# A nanobody against the helical face of a TfoX domain

The nanobody covers one face of a bacterial TfoX N-terminal domain-containing protein. A long helix runs through this surface, mixing nonpolar and charged side chains, with a phenylalanine-bearing patch on either side.

Target sequence: MPVSESFRTYVLEQLDRAIPHVRAKDMFGGVGLYFTDIFFGIIFDDALYLKVNDFTRPHFEAYGMGPFKPYGEEGSSLQFYRVPEEILENPEALRDWAREALAVALEKKAMRIAAEKKRRRRTGR

Starting nanobody: QLQLVESGGGLVQAGGSMRLSCAASRNIEAFTMGWHRQAPGKQRELVAKIFIPIAEYADSVKGRFTISRDNTKNTVYLQMNSLKVEDTAVYYCAAEYIIQRQIYWGQGTQVTVSS

Numbering is sequential along each chain and follows no antibody scheme. All structures and outcomes here are computed, and none has been tested in the laboratory.

At the start, the binder's CDR1 rests on the helix at target Ala103, Leu106 and Glu107. CDR2 spans from the helix to target Pro20 and Phe35, while CDR3 reaches the other way, to target Phe55. Each mutant is made from the running best, initially the starting nanobody, and compared with it.

## The long helix and its flanks

Q100R leaves predicted affinity about the same. Binder Gln100 lies against target Phe55, and arginine keeps that contact while adding a salt bridge to target Glu107. An exposed ion pair may only just repay the cost of shedding water. The swap is not kept.

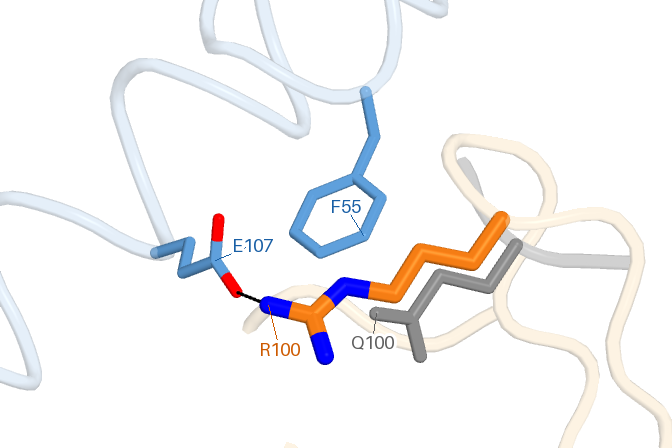
Q100R beside target Phe55 and Glu107, with the old side chain gray, the new one orange and target residues blue. Here and below, any dashes link polar atoms that lie close in one sampled model; the discussion ignores those that don't recur across predictions.

With A30R+F51E+Q100F, predicted affinity decreases. In the running best, binder Ala30 touches target Ala103 and Glu107, binder Phe51 covers target Arg99 and Ala103, and binder Gln100 meets target Phe55. The mutant cannot be placed reliably, so its contacts are unknown. Crowding the helix and losing an aromatic cover are both plausible causes.

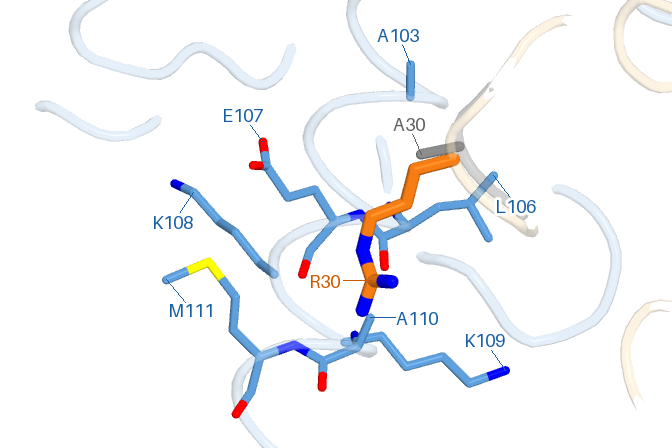
A30R overlaid on the earlier pose, near target Ala103, Leu106 and Glu107.

E29Q+I52T+E56R is expected to reduce affinity. Binder Glu29 leans on target Leu106, binder Ile52 sits among target Phe35, Leu102 and Leu106, and binder Glu56 grazes target Arg99. No dependable arrangement emerges for the mutant. Threonine may be too polar for that oily cluster, or the new arginine may repel the target's.

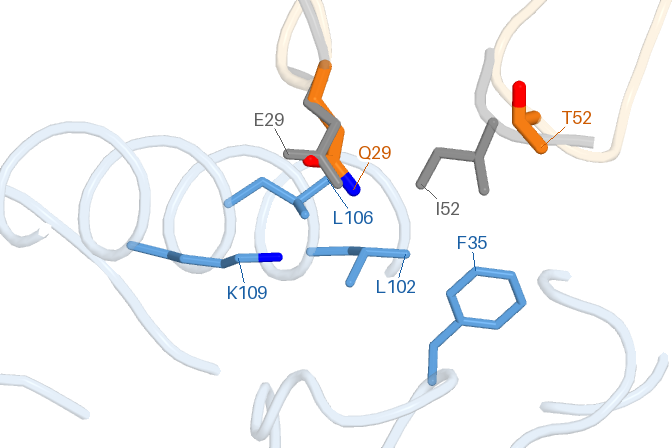
E29Q+I52T overlaid on the earlier pose, with target Phe35, Leu102, Leu106 and Lys109.

A30H on its own lowers predicted affinity. Alanine's methyl group fits against target Ala103 and Glu107, whereas the histidine mutant has no clear placement. A ring probably needs more room than the helix leaves.

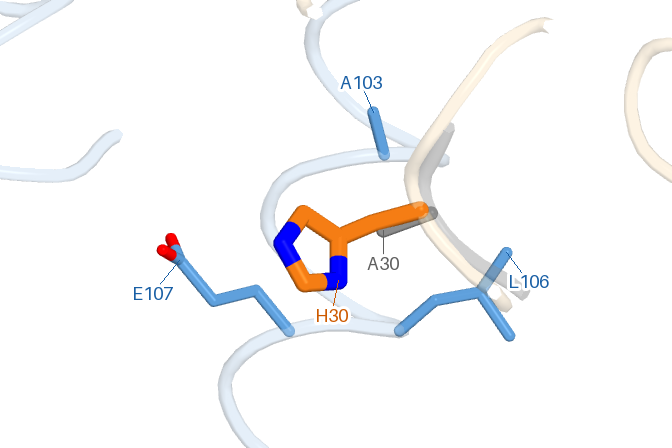
A30H next to target Ala103, Leu106 and Glu107.

## CDR2 and the neighboring loops

Predicted affinity decreases for A30L+F51G+I54P. Binder Ala30 and Phe51 both rest on target Ala103, and binder Ile54 bridges target Pro20 and Arg99. The mutant's position is uncertain, and the cause could be leucine's bulk, the missing ring, or a CDR2 backbone reshaped by glycine and proline.

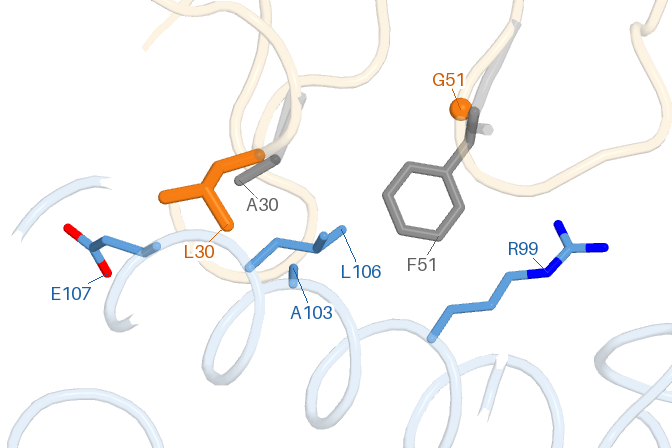
A30L+F51G on the earlier pose, facing target Arg99, Ala103, Leu106 and Glu107.

The pair I52W+P53D is also expected to reduce affinity. Both original residues touch target Phe35, and the mutant finds no convincing fit. Tryptophan may overfill the space, while aspartate puts a charge against a nonpolar ring.

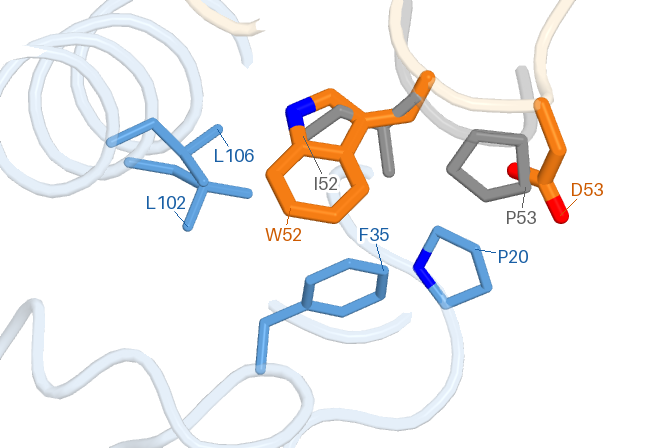
I52W+P53D among target Pro20, Phe35, Leu102 and Leu106.

For A30L+I54L+Q100E, the prediction is a decrease in affinity. The replaced residues touch the helix and both flanking patches, and their successors cannot be located with confidence. Besides the added bulk at binder position 30, the new glutamate might repel target Glu107.

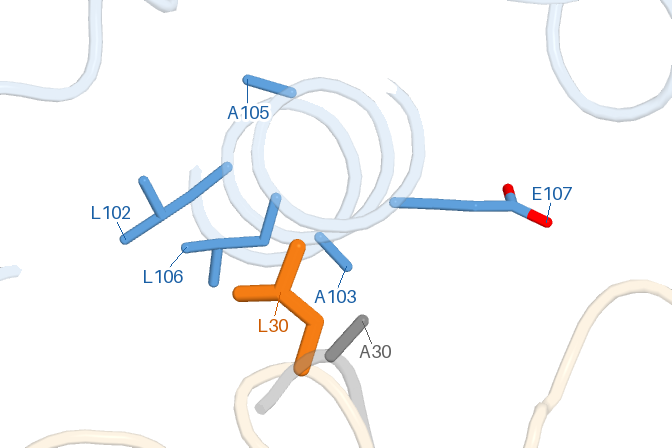
A30L on the earlier pose, alongside target Leu102, Ala103, Leu106 and Glu107.

I54L+Q100R+I103L makes little difference to predicted affinity. Binder Leu54 keeps target Pro20 and trades target Arg99 for Ile19 and Phe35. Binder Arg100 again touches target Phe55 and pairs with Glu107, while binder position 103 has no lasting contact before or after. Binder Phe51 and Ile99 also touch more of the helix, yet extra contacts need not mean a better design. The starting nanobody remains the running best.

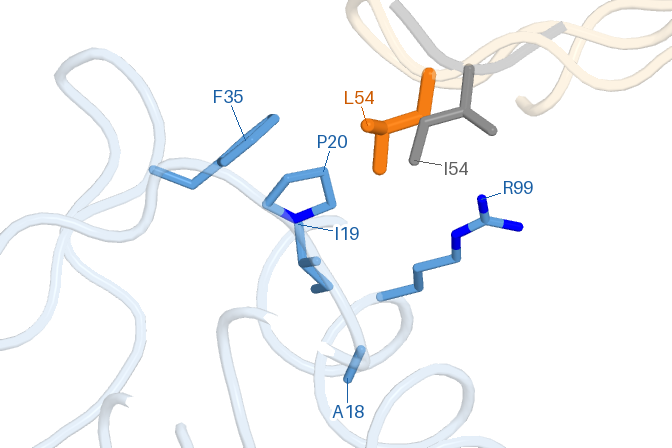
I54L with target Ile19, Pro20, Phe35 and Arg99.

A30I is expected to reduce affinity. Alanine's fit against target Ala103 and Glu107 gives way to an unresolved complex. Since nonpolar isoleucine fares like polar histidine, size is the likelier problem.

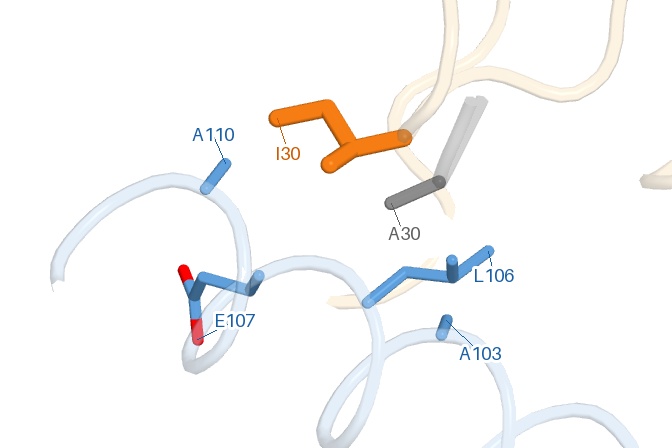
A30I near target Ala103, Leu106, Glu107 and Ala110.

With E29T+I99L, predicted affinity drops. Binder Glu29 touches target Leu106, and binder Ile99 nestles among target Phe55, Thr56, Ala103 and Val104. The mutant has no trustworthy placement. Leucine branches farther from the backbone than isoleucine and may fit this hollow poorly, though the threonine could also be responsible.

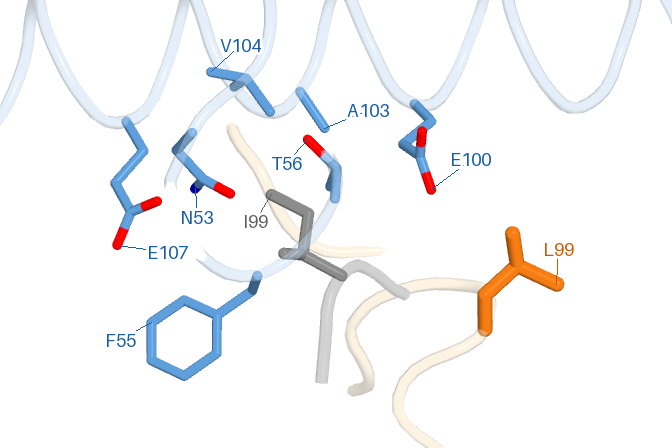
I99L overlaid on the earlier pose, amid target Phe55, Thr56, Ala103 and Val104.

## Around target Phe35

P53I increases predicted affinity by a large margin. Proline touches only target Phe35, whereas isoleucine also reaches target Thr36. Its neighbors gain too: binder Ile52 now meets target Ile38, and binder Ile54 meets target Phe35. Replacing proline's rigid ring with a branched hydrocarbon may let the whole loop settle onto this patch. This mutant becomes the running best.

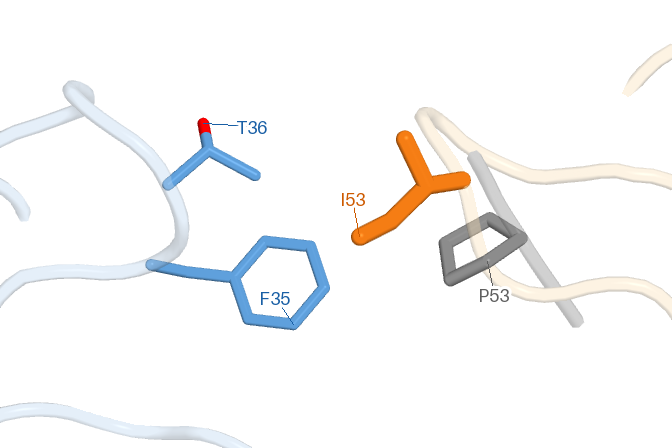
P53I beside target Phe35 and Thr36.

I52K is expected to reduce affinity sharply. Binder Ile52 is surrounded by target Phe35, Ile38, Leu102 and Leu106, and with lysine there the complex is no longer well defined. Burying a charge among these nonpolar side chains is probably costly.

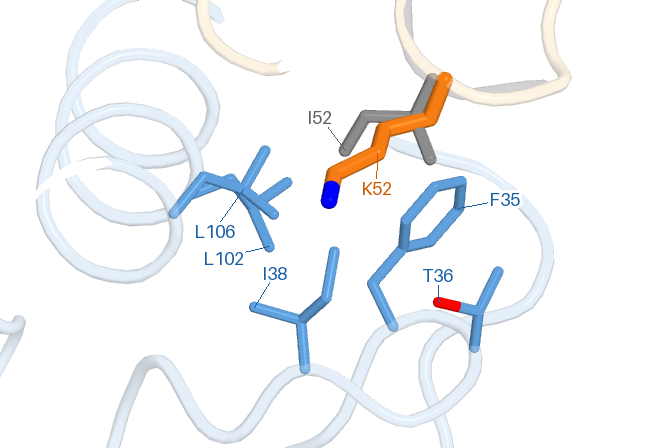
I52K on the earlier pose, with target Phe35, Ile38, Leu102 and Leu106.

A large decrease in predicted affinity follows A30N+I54V+I98Y. In the running best, binder Ala30 touches target Ala103, binder Ile54 touches target Phe35, and binder Ile98 skims target Asp96, Arg99, Glu100 and Ala103. The mutant's contacts cannot be read reliably. Asparagine fits the pattern of crowding at position 30, but the shorter valine or bulkier tyrosine may contribute.

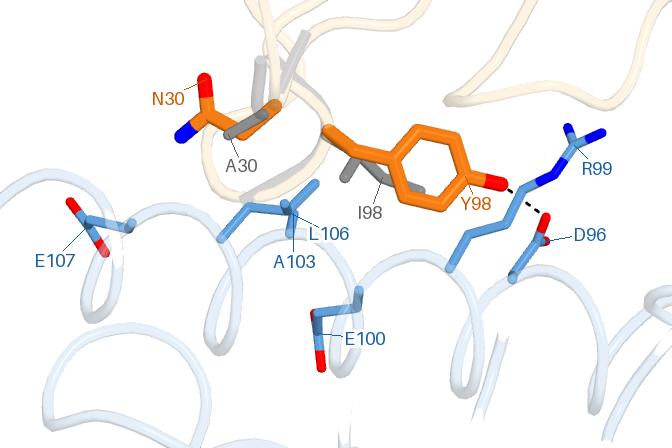
A30N+I98Y along the target helix, including Asp96, Arg99, Glu100, Ala103 and Glu107.

I54L+Q100R+Q102K is expected to enhance affinity and becomes the running best. Binder Leu54 holds target Phe35 and adds Pro20, and binder Ile98 now rests on target Arg99. Binder Arg100 keeps glutamine's contact with target Phe55, while binder position 102 has no steady partner in either form. The first two swaps brought no gain in the earlier mutant with I103L, so their value may depend on binder Ile53, though no mutant isolates this.

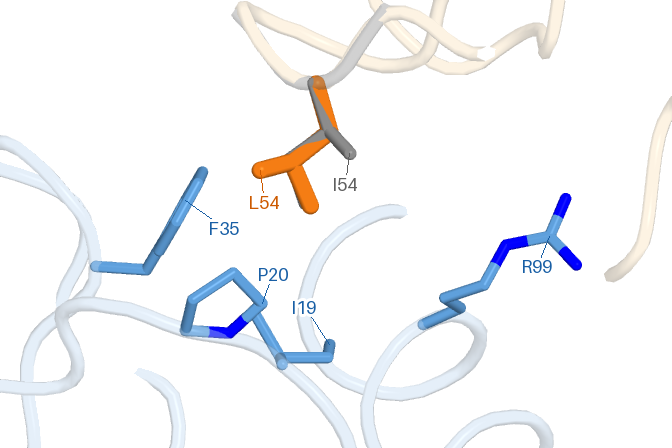
I54L near target Ile19, Pro20, Phe35 and Arg99.

## CDR3 and the edge of the site

Predicted affinity increases with F31L+Y97D, and both swaps are carried forward. Binder position 31 makes no persistent target contact before or after. Binder Tyr97 lies against target Glu107 and hydrogen-bonds to it, whereas aspartate puts a like charge nearby, so the direct contacts do not explain the gain. Elsewhere, binder Arg100 forms a salt bridge with target Glu107, and binder Arg101 meets and hydrogen-bonds to target His59. CDR3 may be rearranging, but neither swap can be credited alone.

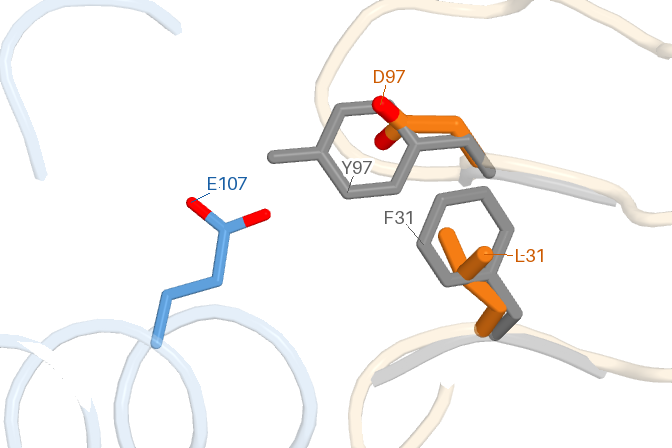
F31L+Y97D shown with target Glu107.

K102Q leaves predicted affinity essentially unchanged. Neither side chain holds a contact with the target, and although binder Lys49 no longer sits near the like charge of target Arg99, no benefit shows. This reversal suggests that binder Lys102 contributed little when it arrived. The running best keeps the lysine.

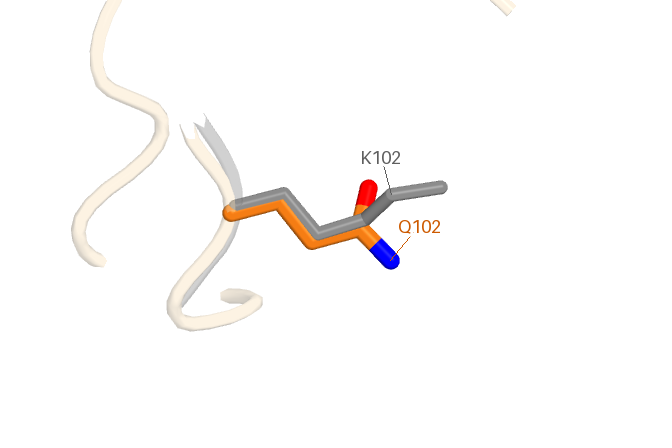
K102Q, with no target residue close enough to be drawn.

## The interface as a whole

The best design overall carries F31L+P53I+I54L+Y97D+Q100R+Q102K. Its predicted affinity is far higher than the starting nanobody's, and its interface is modelled with confidence.

Final nanobody: QLQLVESGGGLVQAGGSMRLSCAASRNIEALTMGWHRQAPGKQRELVAKIFIILAEYADSVKGRFTISRDNTKNTVYLQMNSLKVEDTAVYYCAAEDIIRRKIYWGQGTQVTVSS

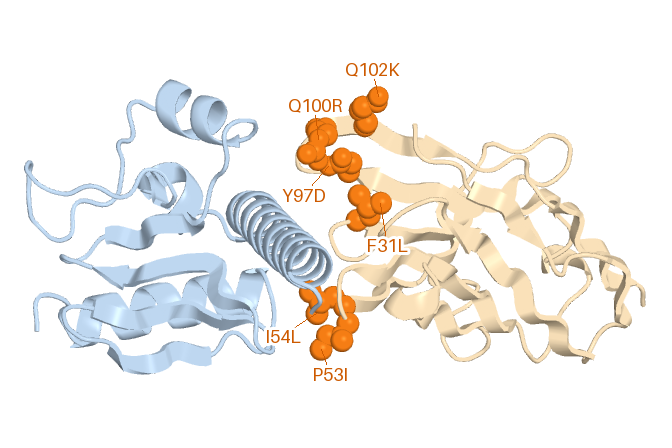
The final complex, with the target pale blue, the binder pale orange and side chains that differ from the start as orange spheres.

The predictions favor a nonpolar CDR2 spread between target Phe35 and the helix. Binder Phe51 covers the helix, binder Ile52 fills the hydrophobic cluster, and binder Leu54 reaches target Pro20. Isoleucine at binder position 53 gives the clearest gain from a single swap.

Along the helix, they favor a small residue at binder position 30, and keeping binder Ile99 between target Phe55 and Val104. Charged groups suit the rim, where binder Glu56 pairs with target Arg95 and Arg99, binder Arg100 pairs with target Glu107, and binder Arg101 meets target His59, although an added salt bridge alone brings no predicted gain.

The clearest things to avoid are bulk at binder position 30 and a buried charge at 52. Replacing binder Phe51 or Ile99 also looks risky, though that evidence comes only from combined swaps.